# Tuning a minibinder against a bacterial tRNA methyltransferase

The target is bacterial tRNA (guanine-N(1)-)-methyltransferase, an enzyme that methylates a guanine in transfer RNA.

Target sequence: MHISIISIFPEIFESFLTSSLIQKAREKQLITIDLVNPRDFCNDKHKQIDDEIYGGGAGMLLKAEPIIHAIQDTINKNNRKKEDIHILFPSPSKTVFNQQSAHSLADKKNLIFICGRYEGIDYRMEERLNKNYPKQRKKISLGQFITLGGETPTMVMIEAITRLLPGVINKAQSREDESYNILENMNNLEAPQYTRPQEFDNMKVPEVLLSGDHKKIEERKKEQSKDIS

Starting minibinder, 79 residues: GKEEAERIEKLQLMGGMYVEFGFILEFVAKRNKEKAKEYQKMFDELMKDLRENFKKLTPHQFVRKFYNFMYKILDEFKQ

The predicted pose of the binder on its target:
Amino acid sequence: MHISIISIFPEIFESFLTSSLIQKAREKQLITIDLVNPRDFCNDKHKQIDDEIYGGGAGMLLKAEPIIHAIQDTINKNNRKKEDIHILFPSPSKTVFNQQSAHSLADKKNLIFICGRYEGIDYRMEERLNKNYPKQRKKISLGQFITLGGETPTMVMIEAITRLLPGVINKAQSREDESYNILENMNNLEAPQYTRPQEFDNMKVPEVLLSGDHKKIEERKKEQSKDIS
Amino acid sequence: GKEEAERIEKLQLMGGMYVEFGFILEFVAKRNKEKAKEYQKMFDELMKDLRENFKKLTPHQFVRKFYNFMYKILDEFKQ
Repeated sequence: MHISIISIFPEIFESFLTSSLIQKAREKQLITIDLVNPRDFCNDKHKQIDDEIYGGGAGMLLKAEPIIHAIQDTINKNNRKKEDIHILFPSPSKTVFNQQSAHSLADKKNLIFICGRYEGIDYRMEERLNKNYPKQRKKISLGQFITLGGETPTMVMIEAITRLLPGVINKAQSREDESYNILENMNNLEAPQYTRPQEFDNMKVPEVLLSGDHKKIEERKKEQSKDIS
Repeated sequence: GKEEAERIEKLQLMGGMYVEFGFILEFVAKRNKEKAKEYQKMFDELMKDLRENFKKLTPHQFVRKFYNFMYKILDEFKQ
């Protein structure tokens, strides 16, 4: 899988890309990553990537044209077919990223993440993508919360996708078990789990979990999973 | 109301600035520890300026000051 990340602060990704899971996936050549800074596509001396919003309004927008050129650059230099490209824009939207989204995206050859900043991106970026990549682009959200940009949501999505790739984790069986529970993984809370110590602050591990009666333990786990919502 | 919502937003933005600068500082420190110390000092001065001007500045001015700082240090470091 090839992953392109469009970010005005690509340096933010360094620790993430050297993390155990992502580093192993890269070393195994299961993923490759291209960091593209849209500021490199600005024509002015100061690489101005943002400007004021037309029609009044507080804040700034990222300029569309440098971002469009950054997208075109990563597509062209990797010789990718349009049908094999999937463009993700982490943004507040009706479409929320979940385990089913991660499974769908794990089967794709090329992912392009566009990291927004400020109040967002000049809408002409989306107009161009709607024209040139109408079936390939998707706005996707992690939820309704404020972040400085799309970089941290992008890290979450890449991690969730990468762990599903064949050869990243020890067993293909673990992926099959998750596939059986795709819809349940988003709405299914695991039963309450405990570790040592057996007691602190008058809070005790349930006696059944200490009993060694594996049949009763499994029955309790199933019951507790059903009622957590 | 509106003043309390802006206060909360500015506090959340400052929290995010520490996190994102932390990533940049790690990137810099792996390559040049002396520059990392210099940029840490500059960041502390920025955060002091934001705190001293907390009520005067808008949330958008907070973001603009932080991004201008980030552009400056990254453009300098990557020369």

The target site combines helices and loops, with nonpolar F9, I12 and L148 and aromatic Y118 among charged residues such as E11, E14, R39 and R117. The binder meets it with helices 1 and 3. All structures and binding effects here are computed rather than measured, so they may be mistaken. Each variant is compared with the running best, initially the starting design.

## Y71Q

Does the Y71Q variant lose affinity for the target? No, predicted affinity is preserved. On binder helix 3, Y71 lies against target I8, F9 and R39 and hydrogen-bonds to Y118. Glutamine keeps only R39, adding a hydrogen bond to it, while binder E9 and M17 pick up target I146 and L148. These changes may balance, and the starting design stays.

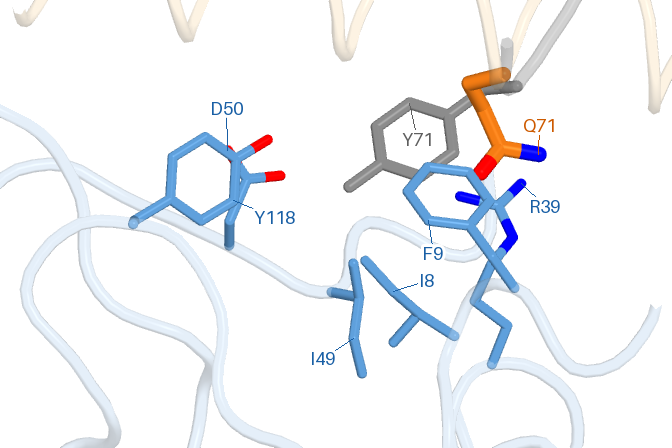
Y71Q, with the old side chain gray, the new one orange, and target residues including F9, R39 and Y118 blue. Here and below, any dashes link polar atoms that lie close in one sampled model; the description keeps to bonds found in a majority of the models.

## R31K

Is the R31K variant a weaker or stronger partner? Neither, by prediction. R31 on binder helix 1 forms a salt bridge with target E14, whereas lysine, though also positive, finds no lasting partner. The bridge alone seems to contribute little. Arginine is retained.

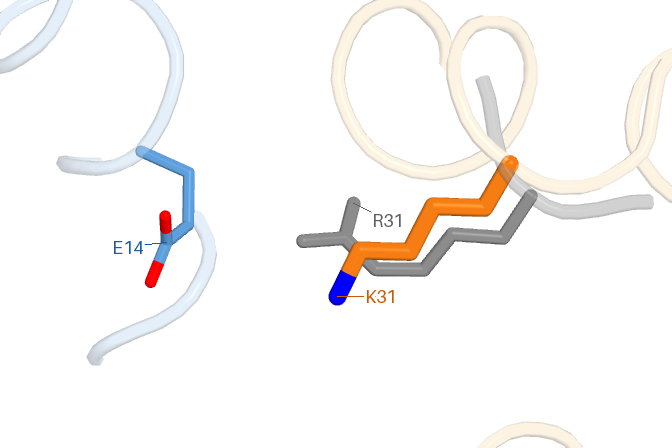
R31K beside target E14.

## L74S

Might L74S make this a weaker binder? Yes, it is predicted to be weaker. L74 on binder helix 3 rests against target F9 and E11, while the small, polar serine offers just a hydrogen bond to E11. Binder F27 also leaves E11, and binder R31 and K78 lose their salt bridges to E14 and E11. Despite some new contacts, this wider loosening may explain the decline, and leucine stays.

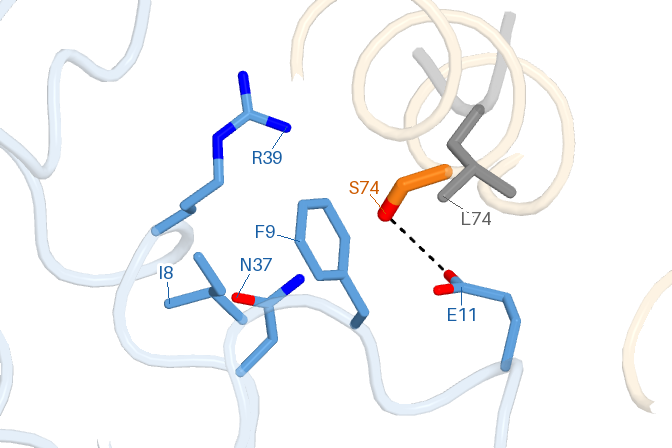
L74S with target F9, E11 and N37.

## Y71L

What does Y71L do to target engagement? Stronger engagement is predicted. Leucine gives up the tyrosine's contact with target I8 and its hydrogen bond to Y118, but still sits against F9 and R39. Glutamine loses F9 and brings no gain, so a compact nonpolar side chain that reaches this ring may be the better fit. Y71L joins the running best.

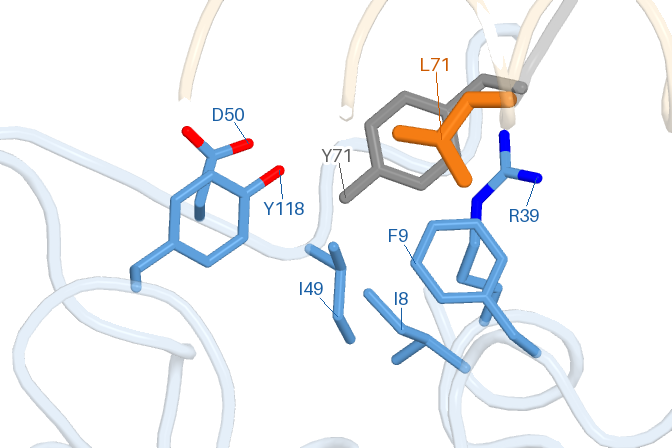
Y71L among target I8, F9, R39 and Y118.

## F23W

Does the F23W variant gain or lose affinity? Neither; computed affinity is about unchanged. On binder helix 1, phenylalanine and tryptophan both lean on target I12 and M155. The larger ring finds no additional partner, which may be why it adds nothing. F23 remains.

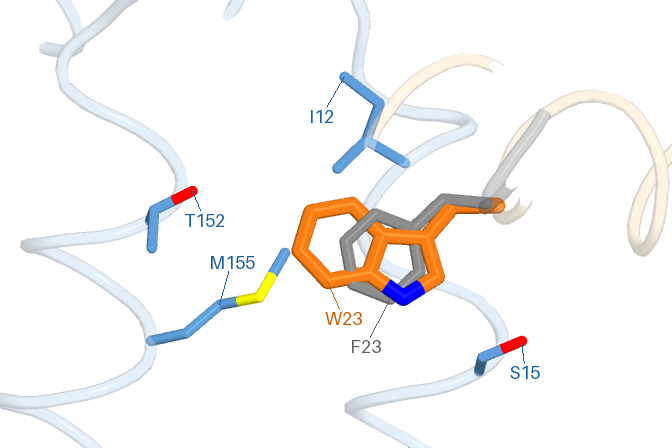
F23W near target I12 and M155.

## F27Y

Does the F27Y variant lose affinity? No, it is expected to hold steady. Either ring on binder helix 1 lies along target E11 and E14, whose side chains offer carbon surface as well as charge. The added hydroxyl makes no new hydrogen bond, and the mutation is set aside.

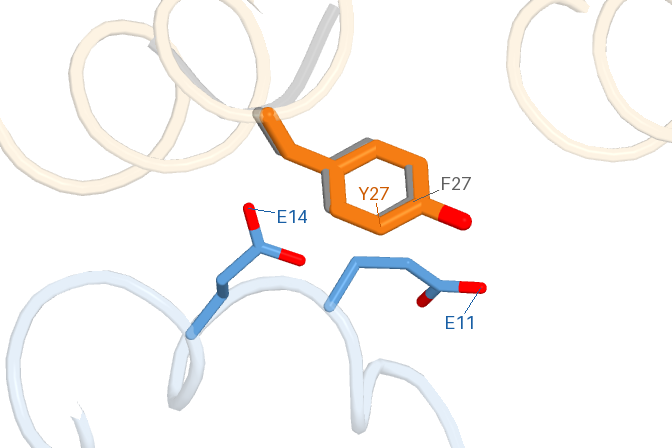
F27Y alongside target E11 and E14.

## E20K

Is the E20K variant a weaker or stronger partner? Apparently neither, as modelled. E20 on binder helix 1 pairs with target R117 but sits near the like charge of E151. Lysine pairs with E151 instead, hydrogen-bonds to the L148 backbone, and preserves contact with I12 and L148. Meanwhile, binder Y67 loses its hydrogen bond to target R117. With both charges nearby, the reversal seems to trade one partner for another. E20 is kept.

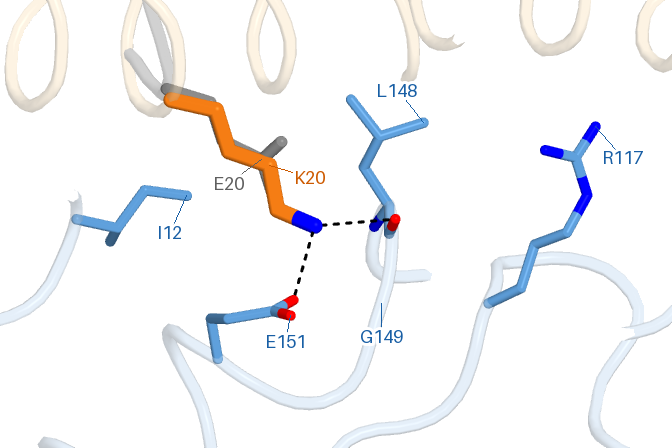
E20K with target I12, R117, L148 and E151.

## F23H

Could F23H make this a weaker binder? Not weaker, just equivalent in the prediction. Histidine keeps the phenylalanine's contact with target I12, loses M155, and hydrogen-bonds to S15 as binder E26 lets go of that serine. The position appears to accept rings of varied size and polarity, and the running best is unchanged.

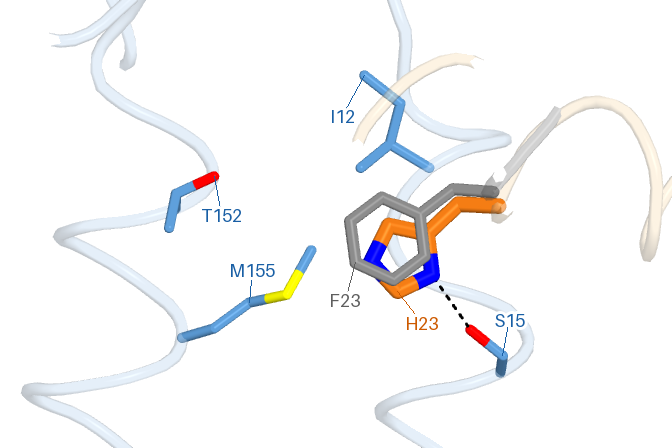
F23H near target I12, S15 and M155.

## M70Y

What is the consequence of M70Y for engagement? Far weaker engagement is predicted. M70 on binder helix 3 touches target F9. Tyrosine reaches both F9 and I12, and binder R64 gains a salt bridge to target D50, so the contacts do not explain the drop. Perhaps a rigid ring fits poorly where flexible methionine can adapt. Methionine stays.

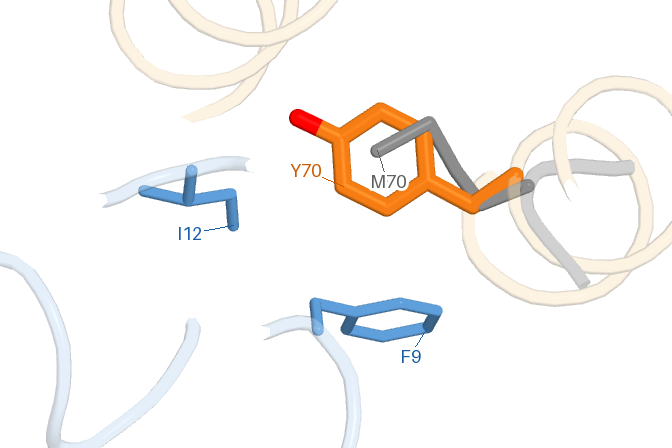
M70Y beside target F9 and I12.

## L74E

Does the L74E variant gain or lose affinity? Neither, according to the calculation. Glutamate gives up the leucine's packing against target F9 and E11 and approaches the negative charge of E11, but it hydrogen-bonds to N37. That bond may compensate, and the neighboring salt bridges are not lost as they are with serine. Leucine remains, though its packing seems replaceable.

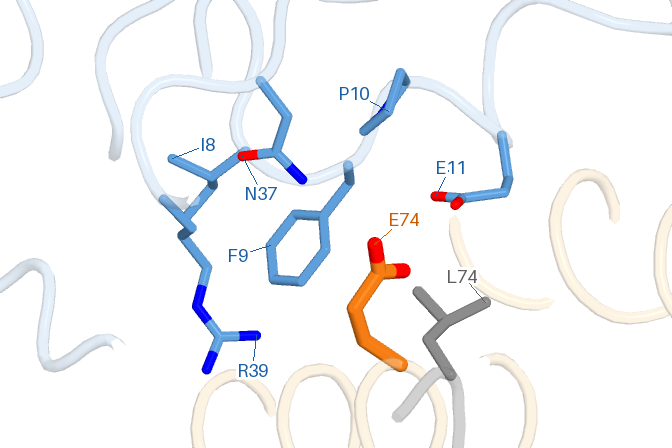
L74E with target F9, E11 and N37.

## M17W

Would M17W make this a weaker binder? Yes, weaker binding is expected. At this position on binder helix 1, both methionine and tryptophan only graze target L148. Nearby, however, binder L13 loses L148 and binder E20 loses target I12. The bulky ring may disturb its neighbors' packing, and it is not carried forward.

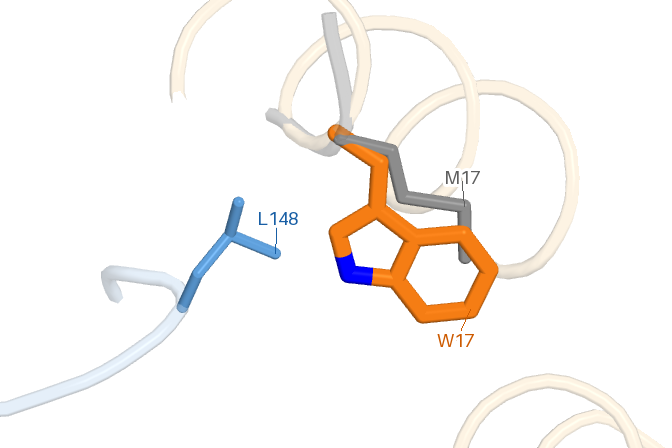
M17W near target L148.

## M17A

How does M17A affect engagement? Essentially no change is predicted. Alanine, like methionine, makes only glancing contact with target L148, and the other contacts hold. This binder position seems to tolerate trimming better than added bulk. The running best keeps M17.

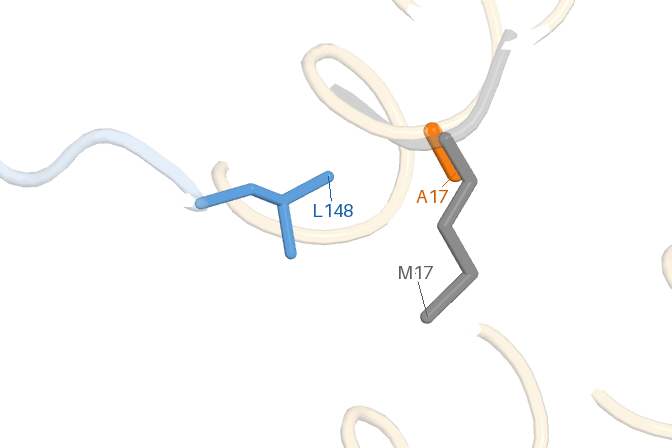
M17A near target L148.

## Y67D

Does the Y67D variant gain or lose affinity? It gains predicted affinity. Y67 on binder helix 3 nestles against target F9, R117 and Y118, hydrogen-bonding to R117 and the L148 backbone. Aspartate still touches F9 and Y118 and forms a salt bridge with R117, while binder V63 gains contact with Y118. A negative partner for the arginine seems worth more than the large ring. Y67D joins Y71L in the running best.

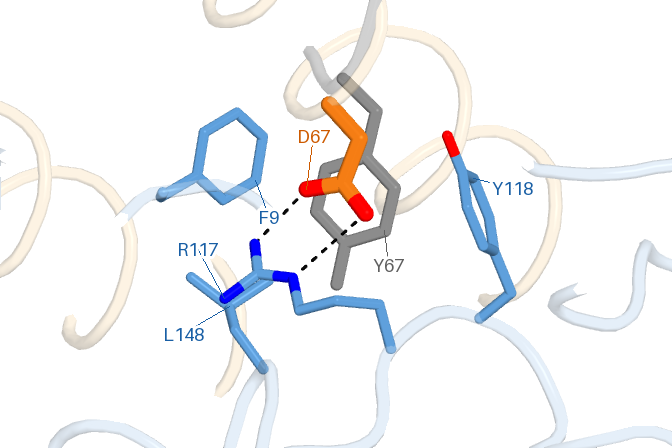
Y67D among target F9, R117, Y118 and L148.

## F27Y with Y67D/Y71L

Does F27Y cost affinity now that D67 is present? No, modelled affinity is again preserved. Tyrosine covers target E11 and E14 just as phenylalanine does, and binder K78 gains packing against E11. The hydroxyl appears dispensable in both settings, and F27 stays.

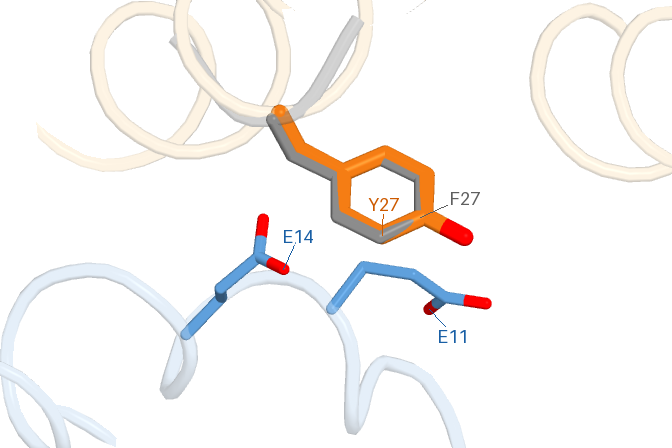
F27Y with target E11 and E14.

## M70W

Is the M70W variant a weaker or stronger partner? Far weaker, the prediction says. Like tyrosine, tryptophan adds target I12 to the methionine's contact with F9. Binder D75 loses its salt bridge to target R39, and binder H60 its packing against E119. A large ring may keep helix 3 from seating well, even while touching more of the target itself. M70 is retained.

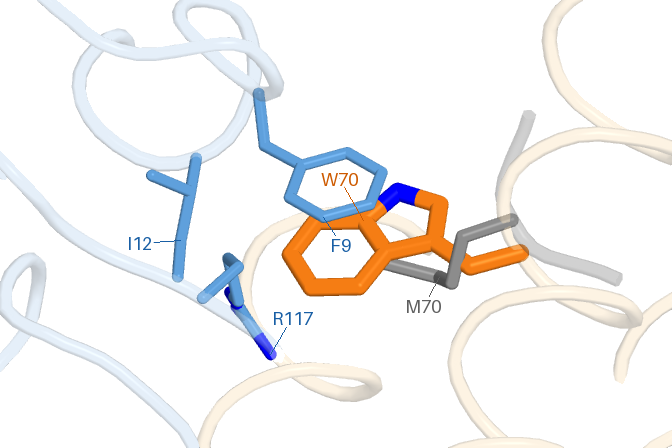
M70W with target F9, I12 and R117.

## V63A

Might V63A make this a weaker binder? Not weaker; it is predicted to be stronger, in fact. On binder helix 3, both valine and alanine touch target Y118. With alanine, binder E9 and L13 also meet that ring, and E9 hydrogen-bonds to it, although binder D67 loses Y118 and binder H60 loses target G59. The smaller side chain may let Y118 settle toward helix 1. V63A is carried forward.

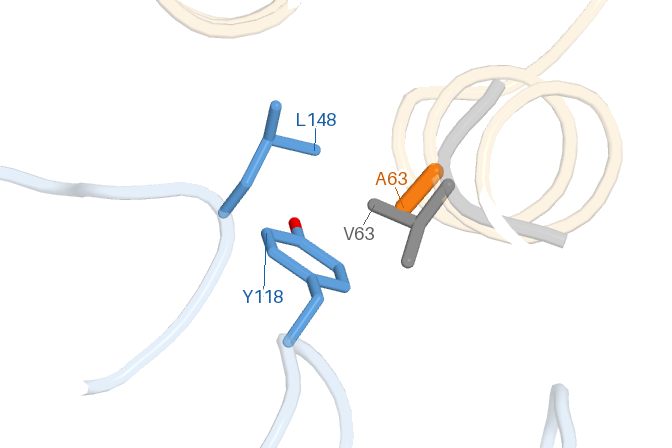
V63A beside target Y118 and L148.

## What the target asks of a binder

The best design overall is V63A/Y67D/Y71L. It is predicted to bind far better than the starting design, and its interface is modelled with confidence.

Final sequence: GKEEAERIEKLQLMGGMYVEFGFILEFVAKRNKEKAKEYQKMFDELMKDLRENFKKLTPHQFARKFDNFMLKILDEFKQ

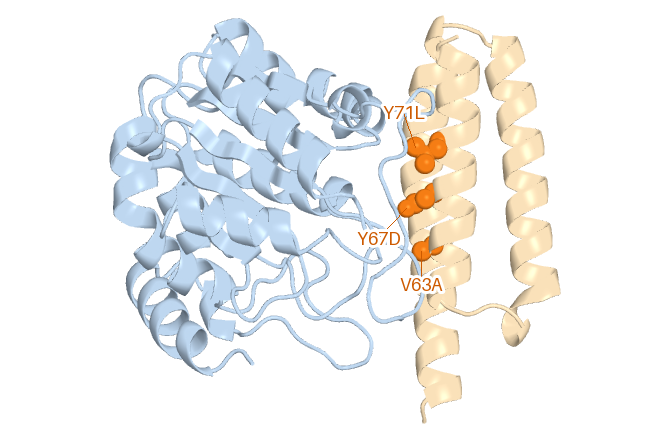
The final complex, with the target pale blue, the binder pale orange, and the V63A/Y67D/Y71L side chains as orange spheres.

The predictions favor three features on binder helix 3: a small side chain at 63 beside target Y118, a negative one at 67 paired with R117, and a compact nonpolar one at 71 against F9 and R39. They also favor keeping flexible methionine at 70 against F9. At 74, leucine and glutamate serve about equally.

On binder helix 1, L13, E20, F23, I24 and F27 cover the target surface around L148, I12 and E11. The predictions are more permissive here, accepting alanine at 17, either charge at 20, several rings at 23, tyrosine at 27 and lysine at 31. They disfavor tryptophan at 17, serine at 74 and, above all, large aromatic side chains at 70.